# A helical minibinder against a bacterial SCP2 domain-containing protein

The starting design was a 76-residue minibinder that laid its second and third helices against a largely helical, methionine-rich face of a bacterial SCP2 domain-containing protein. All structures and outcomes here were computed, and none was measured.

Target sequence: MATGKSPDQLRKEVEEAAKAGDRKKVFELGKDADPEEVYTIILPTAANASAETQQKIQGMNAVVKFVIEGAGTYYLKISNGKVEGGKGEPPSPPNATITQSLDTFRKIQARQLDPQMAFMQGLLKISGDMGVIMRLAQLMR

Starting design: SKYEKEILKLAKKSLKYSKDNPAHYTYALALEREGLKALDEGDIEETENYIKQAKTLVPFVKKHDKKRKKRLGLPN

From the binder's helix 2, Tyr27 rested against target Gln116, Phe119, Met120, Met130 and Met134, while Ala30 and Leu31 also met Met134. Along helix 3, binder Leu57 and Phe60 covered target Met120, and binder Glu46 and Asn49 reached target Gln138. Each variant was made from and compared with the best design so far, called the reference.

## Y27R and Q53R

Judged against the starting design, Y27R with Q53R conferred greatly diminished predicted binding. Binder Tyr27 had lain among target methionines and Gln53 against target Gln116, but the variant could not be placed reliably. Two positive charges probably suited this mostly nonpolar surface poorly.

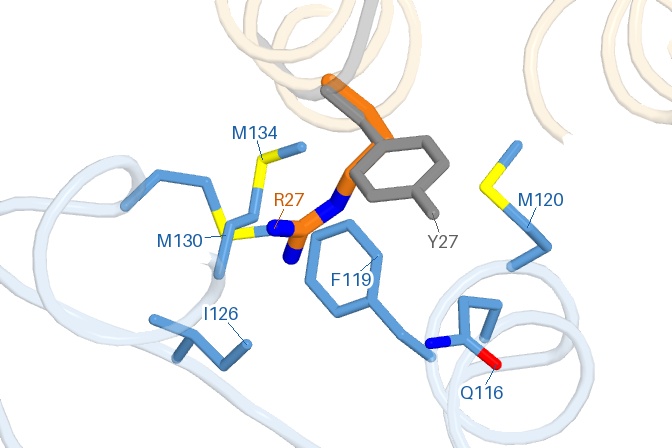
Y27R overlaid on the earlier pose near target Phe119, Met120 and Met134, with the old side chain gray, the new one orange and target residues blue. Here and below, any dashes link polar atoms that lie close in one sampled model; the description keeps to bonds found in a majority of the models.

## Y27M, K37E and N49Y

In the Y27M, K37E and N49Y variant, the modelled association was weaker than in the reference. The binder sat differently: its Met27 touched target Gln116, Met117 and Met120, giving up Phe119, Met130 and Met134, and position 49 moved from target Gln138 to Arg111 and Asp114. K37E removed a like charge near target Arg135 but found no steady partner.

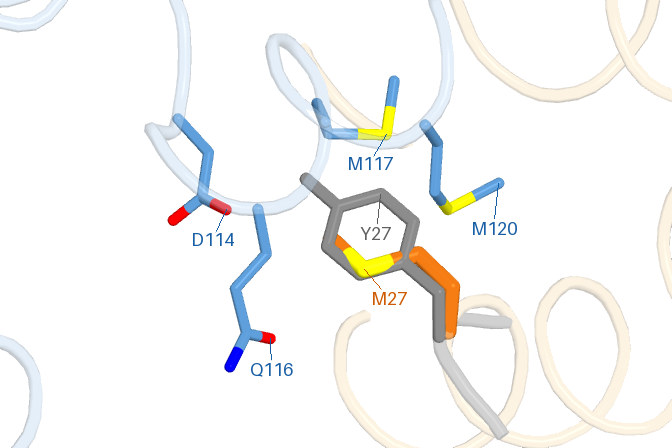
Y27M near target Gln116, Met117 and Met120, with the old binder overlaid on the new pose.

## E34Q and F60Y

With E34Q and F60Y, predicted binding came out much weaker than for the reference. Binder Glu34 had touched target Gly131, and Phe60 target Met117 and Met120; now no dependable pose emerged. Either the lost charge or a hydroxyl beside the methionines could have been responsible.

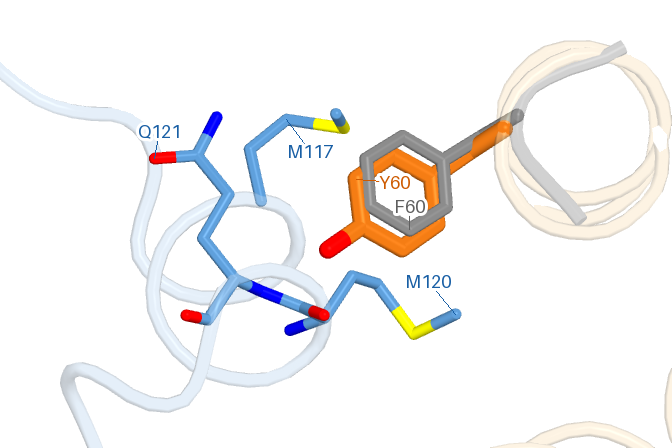
F60Y overlaid on the earlier pose beside target Met117, Met120 and Gln121.

## A23L, Y27L and L57E

Against the reference, A23L, Y27L and L57E conferred sharply diminished computed binding. The binder's placement became uncertain. Its Ala23 had only grazed target Phe119, so the likelier costs were losing the broad Tyr27 ring and putting a carboxylate where Leu57 had covered target Met120.

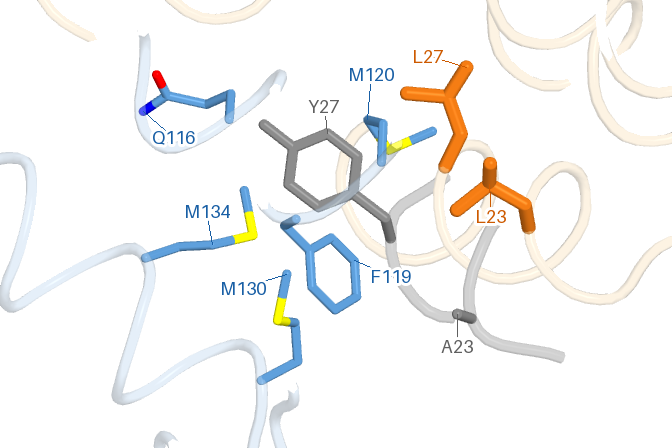
Y27L and A23L overlaid on the earlier pose near target Phe119, Met120 and Met130.

## E46A, N49F and V61S

In the E46A, N49F and V61S variant, the predicted hold on the target was much stronger, and this became the reference. Binder Asn49 had hydrogen-bonded to target Gln138, whereas Phe49 lay against Ala137, Gln138 and Arg141. Binder Ala46 kept the contact with Gln138, and Ser61, like the valine, had no steady partner.

The binder's unchanged Glu45 also gained a salt bridge to target Arg141. Broader packing and this ion pair plausibly explained the gain, though no substitution was tested alone.

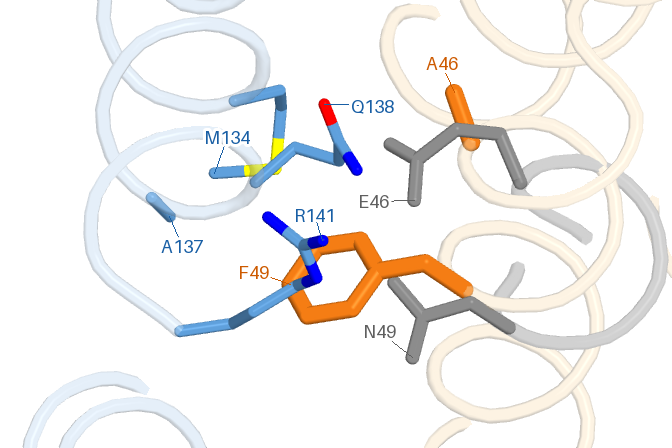
N49F and E46A beside target Ala137, Gln138 and Arg141.

## D43E, Q53Y and L57F

With D43E, Q53Y and L57F, modelled binding came out far weaker than for the new reference. Binder Asp43 had formed a salt bridge with target Lys56, while Gln53 and Leu57 had met target Gln116 and Met120. No convincing complex remained, perhaps because the larger side chains crowded a close fit.

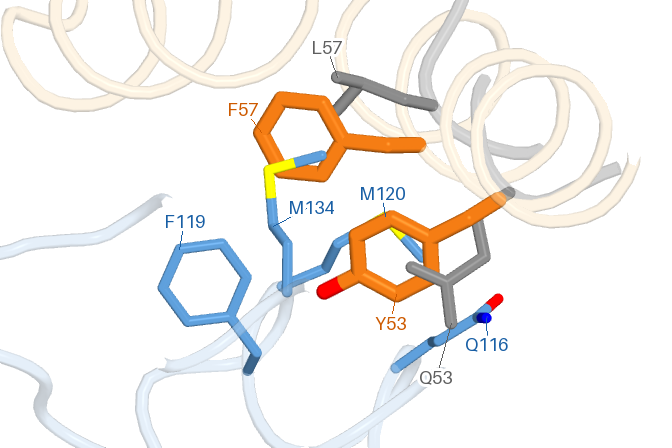
Q53Y and L57F near target Gln116, Phe119 and Met120.

## A30M and L57Y

Judged against the reference, A30M with L57Y conferred much poorer predicted binding. Binder Ala30 had sat against target Met130 and Met134, and Leu57 against target Met120. The variant had no settled pose, and the added bulk may have held both helices off the surface.

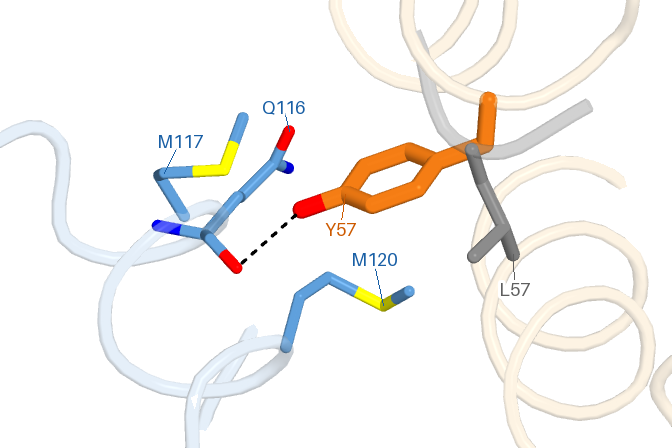
L57Y near target Gln116, Met117 and Met120.

## A23P, E41N and F49D

In the A23P, E41N and F49D variant, the computed association was far weaker than in the reference. No reliable placement was found. Binder Ala23 and Glu41 had made little or no contact, which pointed to the exchange of Phe49 for a short, charged side chain beside target Ala137 as the likely cause.

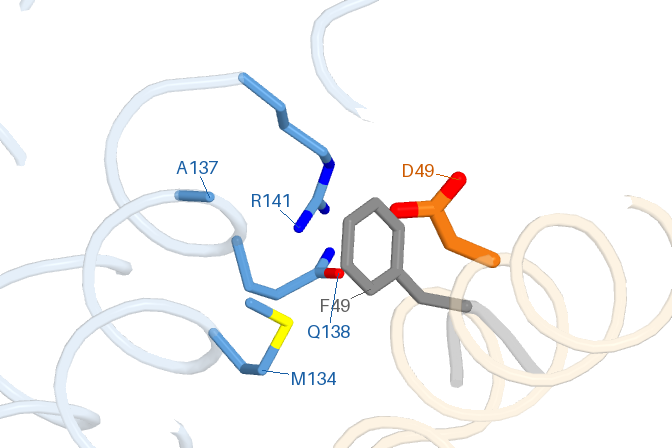
F49D near target Ala137, Gln138 and Arg141.

## A23L, Y27D and Q53L

With A23L, Y27D and Q53L, predicted binding came out much weaker. In the reference, binder Tyr27 and Gln53 had both hydrogen-bonded to target Gln116, with Ala23 at the rim. The variant's pose was unresolved, and aspartate was probably a poor replacement for a ring lying against target Phe119 and Met120.

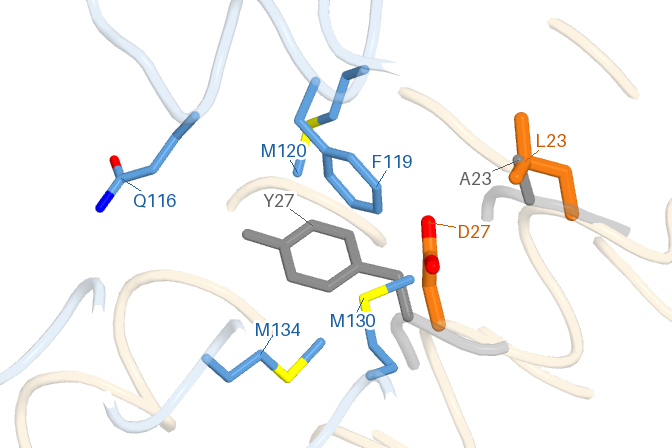
Y27D and A23L near target Gln116, Phe119 and Met120.

## Y27F and A30M

Relative to the reference, Y27F with A30M conferred diminished modelled binding. Binder Phe27 kept the aromatic packing but lacked the hydrogen bond to target Gln116, and Met30 met the same methionines as alanine had. Binder His24 gained packing against target Met120, and Glu45 a salt bridge to target Arg23, apparently too little to offset the missing hydroxyl or added bulk.

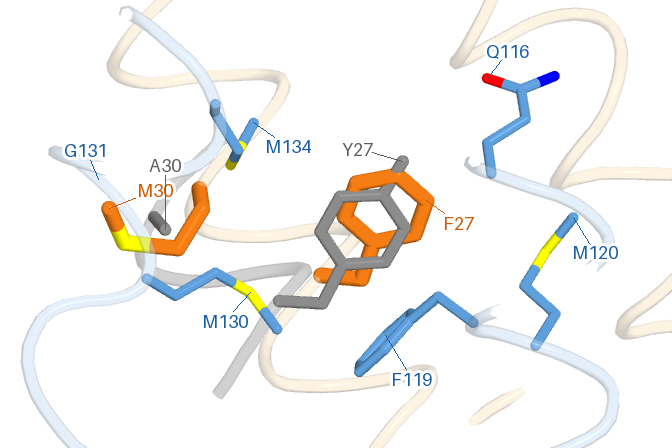
Y27F and A30M near target Gln116, Met130 and Met134.

## A23W and D43Q

In the A23W and D43Q variant, the predicted interaction was weaker than in the reference. Binder Trp23 reached further than alanine, touching target Phe119 and Lys125 and hydrogen-bonding to the Phe119 backbone. However, Gln43 lost the salt bridge to target Lys56, and binder Tyr50 came away from target Gln138. These losses may have outweighed the gain at the rim.

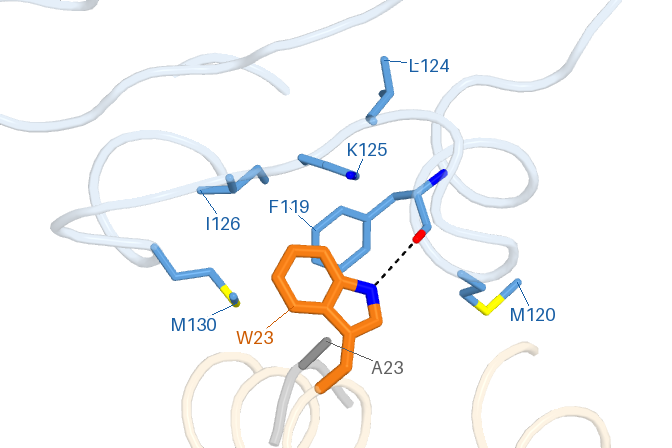
A23W near target Phe119, Met120 and Lys125.

## E34R and E45R

With E34R and E45R, computed binding came out far weaker than for the reference. Binder Glu34 had touched target Gly131 and Met134, and Glu45 had paired with target Lys56 and Arg141. No trustworthy pose survived, plausibly because reversing the charges turned attraction into repulsion.

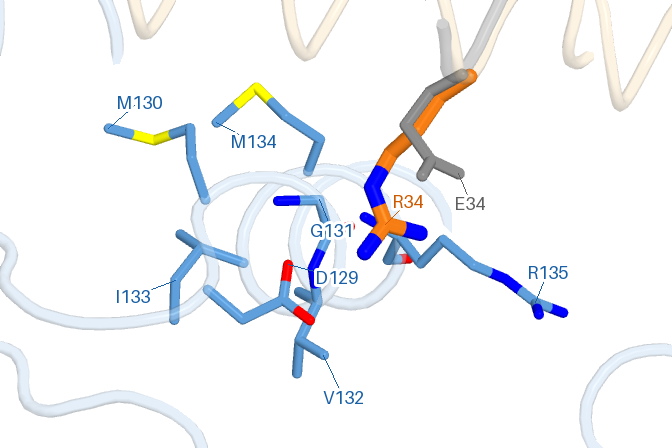
E34R overlaid on the earlier pose near target Gly131, Met134 and Arg135.

## E34K and E45D

Judged against the reference, E34K with E45D conferred greatly diminished predicted binding. The binder shifted, and neither new residue made steady contact. Position 45 stayed acidic yet lost its salt bridges, so either aspartate's shorter reach mattered or binder Lys34 displaced the interface.

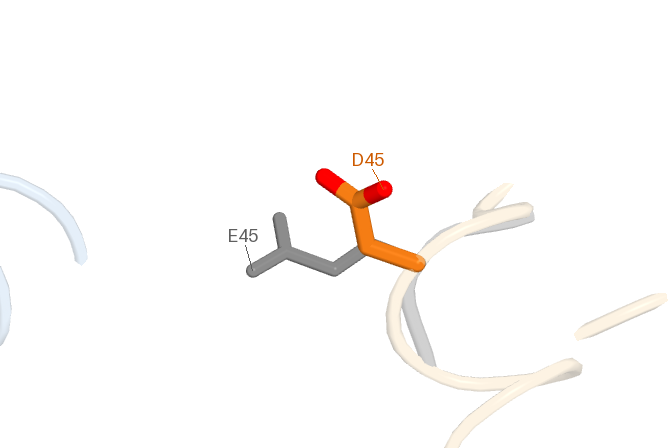
E45D with the old binder overlaid on the new pose and no target residue near enough to draw.

## K37N and F49N

In the K37N and F49N variant, the modelled association was much weaker than in the reference. The binder could not be placed with confidence. Any relief from removing its Lys37 near target Arg135 was probably outweighed by losing the Phe49 ring against target Ala137, Gln138 and Arg141.

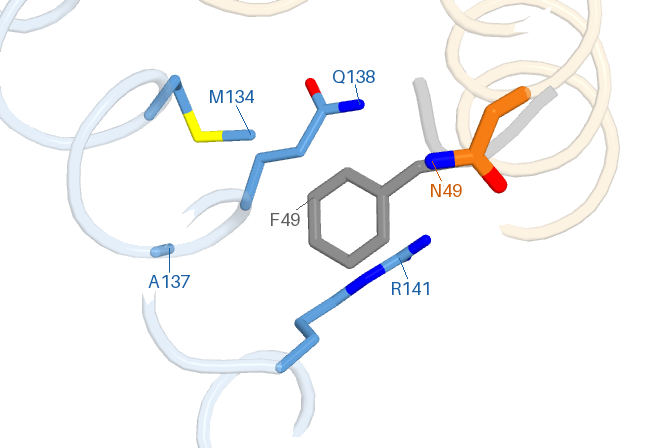
F49N near target Ala137, Gln138 and Arg141.

## Y27F and F60L

With Y27F and F60L, predicted binding came out weaker than for the reference. Binder Phe27 again lacked the hydrogen bond to target Gln116, and Leu60 kept target Met117 and Met120 but not Gln121. Despite some gains elsewhere, binder His24 also lost its hydrogen bond to the Met120 backbone. This second setback with Y27F suggested, without proving, that the hydroxyl mattered.

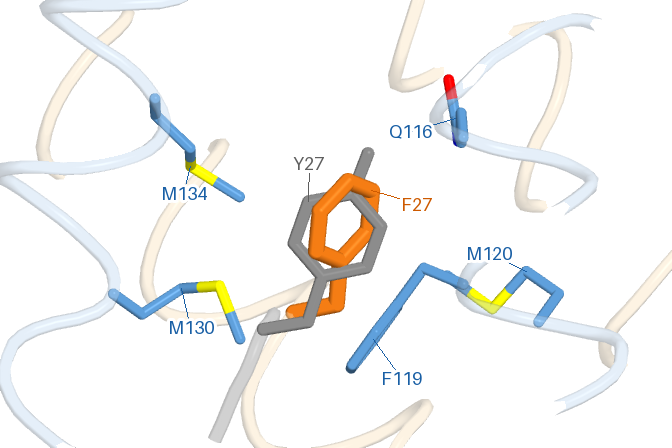
Y27F near target Gln116, Phe119 and Met120.

## A23P and Q53M

Against the reference, A23P with Q53M conferred improved predicted binding, and both substitutions were carried forward. Binder Pro23 still only brushed target Phe119, and Met53 retained the packing and backbone hydrogen bond with target Gln116.

The contacts changed elsewhere. Binder Thr56 went from touching Gln116 to hydrogen-bonding with it, His24 settled against target Met120, and Glu45 paired with target Arg23. Proline early in the helix or the flexible, nonpolar methionine may have adjusted the seating, but their effects were not separated.

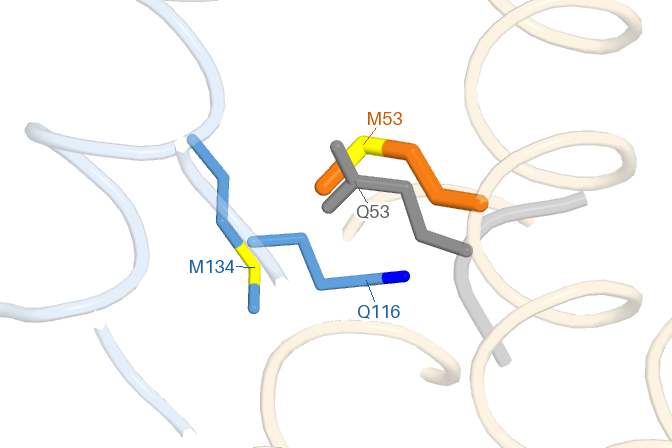
Q53M beside target Gln116 and Met134.

## L31F, F49K and F60N

In the L31F, F49K and F60N variant, the computed hold was far weaker than in the new reference. No credible pose emerged. The binder lost the rings that had met target Ala137 and Met117, gained a positive charge near target Arg141 and grew bulkier opposite target Met134, any of which could have contributed.

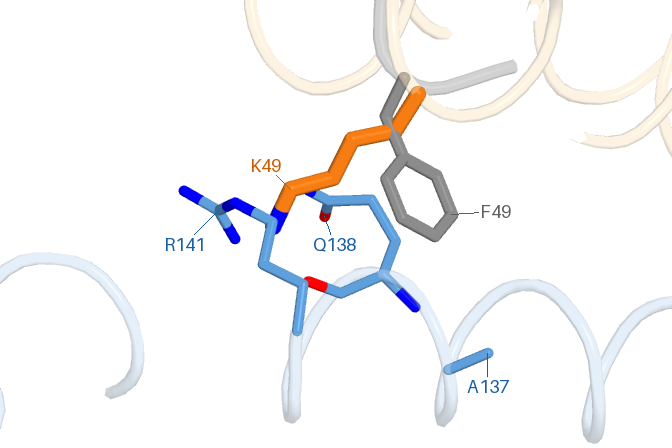
F49K overlaid on the earlier pose near target Ala137, Gln138 and Arg141.

## A30I, L31I and R33K

With A30I, L31I and R33K, predicted binding came out much weaker than for the reference. Both isoleucines kept the earlier methionine contacts, and position 33 still had no steady partner. Among other shifts, binder Tyr50 lost its hydrogen bond to the backbone of target Met134, and binder Glu34 lost touch with that residue while Met53 reached it. Beta-branched side chains may have strained helix 2, but the contacts alone did not explain so large a drop.

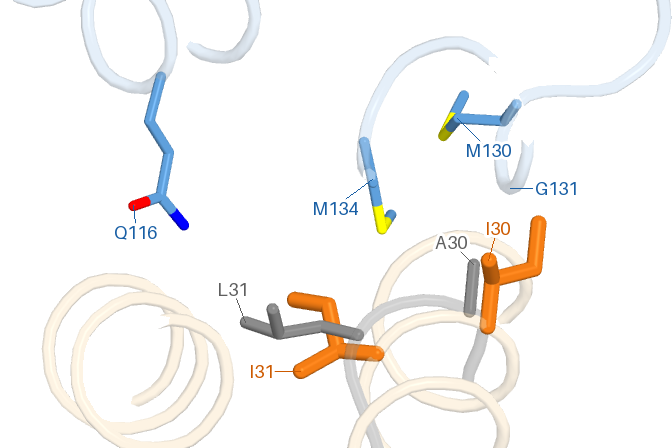
A30I and L31I near target Met130, Gly131 and Met134.

## The final design

The best design carried A23P, E46A, N49F, Q53M and V61S. Its interface was modelled with confidence, and its predicted binding was far stronger than at the start.

Final sequence: SKYEKEILKLAKKSLKYSKDNPPHYTYALALEREGLKALDEGDIEATEFYIKMAKTLVPFSKKHDKKRKKRLGLPN

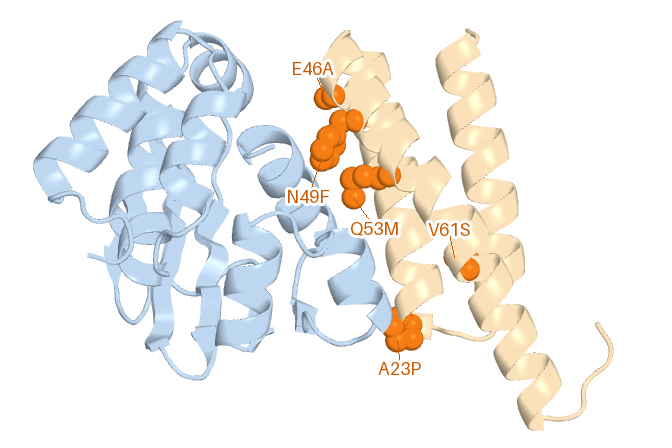
The final complex, with the target pale blue, the binder pale orange and side chains that differ from the start as orange spheres.

## What this target wants from a binder

The predictions favored nonpolar cover over the target's methionines: binder Tyr27 at the centre, its hydroxyl available to target Gln116, a small Ala30, leucines at 31 and 57, and Phe60. The best design also placed Phe49 against target Ala137, Gln138 and Arg141, Tyr50 against target Met134, and Met53 and Thr56 beside target Gln116. Around this core, the predictions favored keeping binder Glu34, with Asp43 facing target Lys56 and Glu45 facing target Arg23 and Arg141.

They disfavored charged or small polar residues at binder positions 27, 49, 57 and 60, extra bulk at 30 and 57, and positive charge at 34 and 45. Every variant combined substitutions, so each of these preferences remained an inference.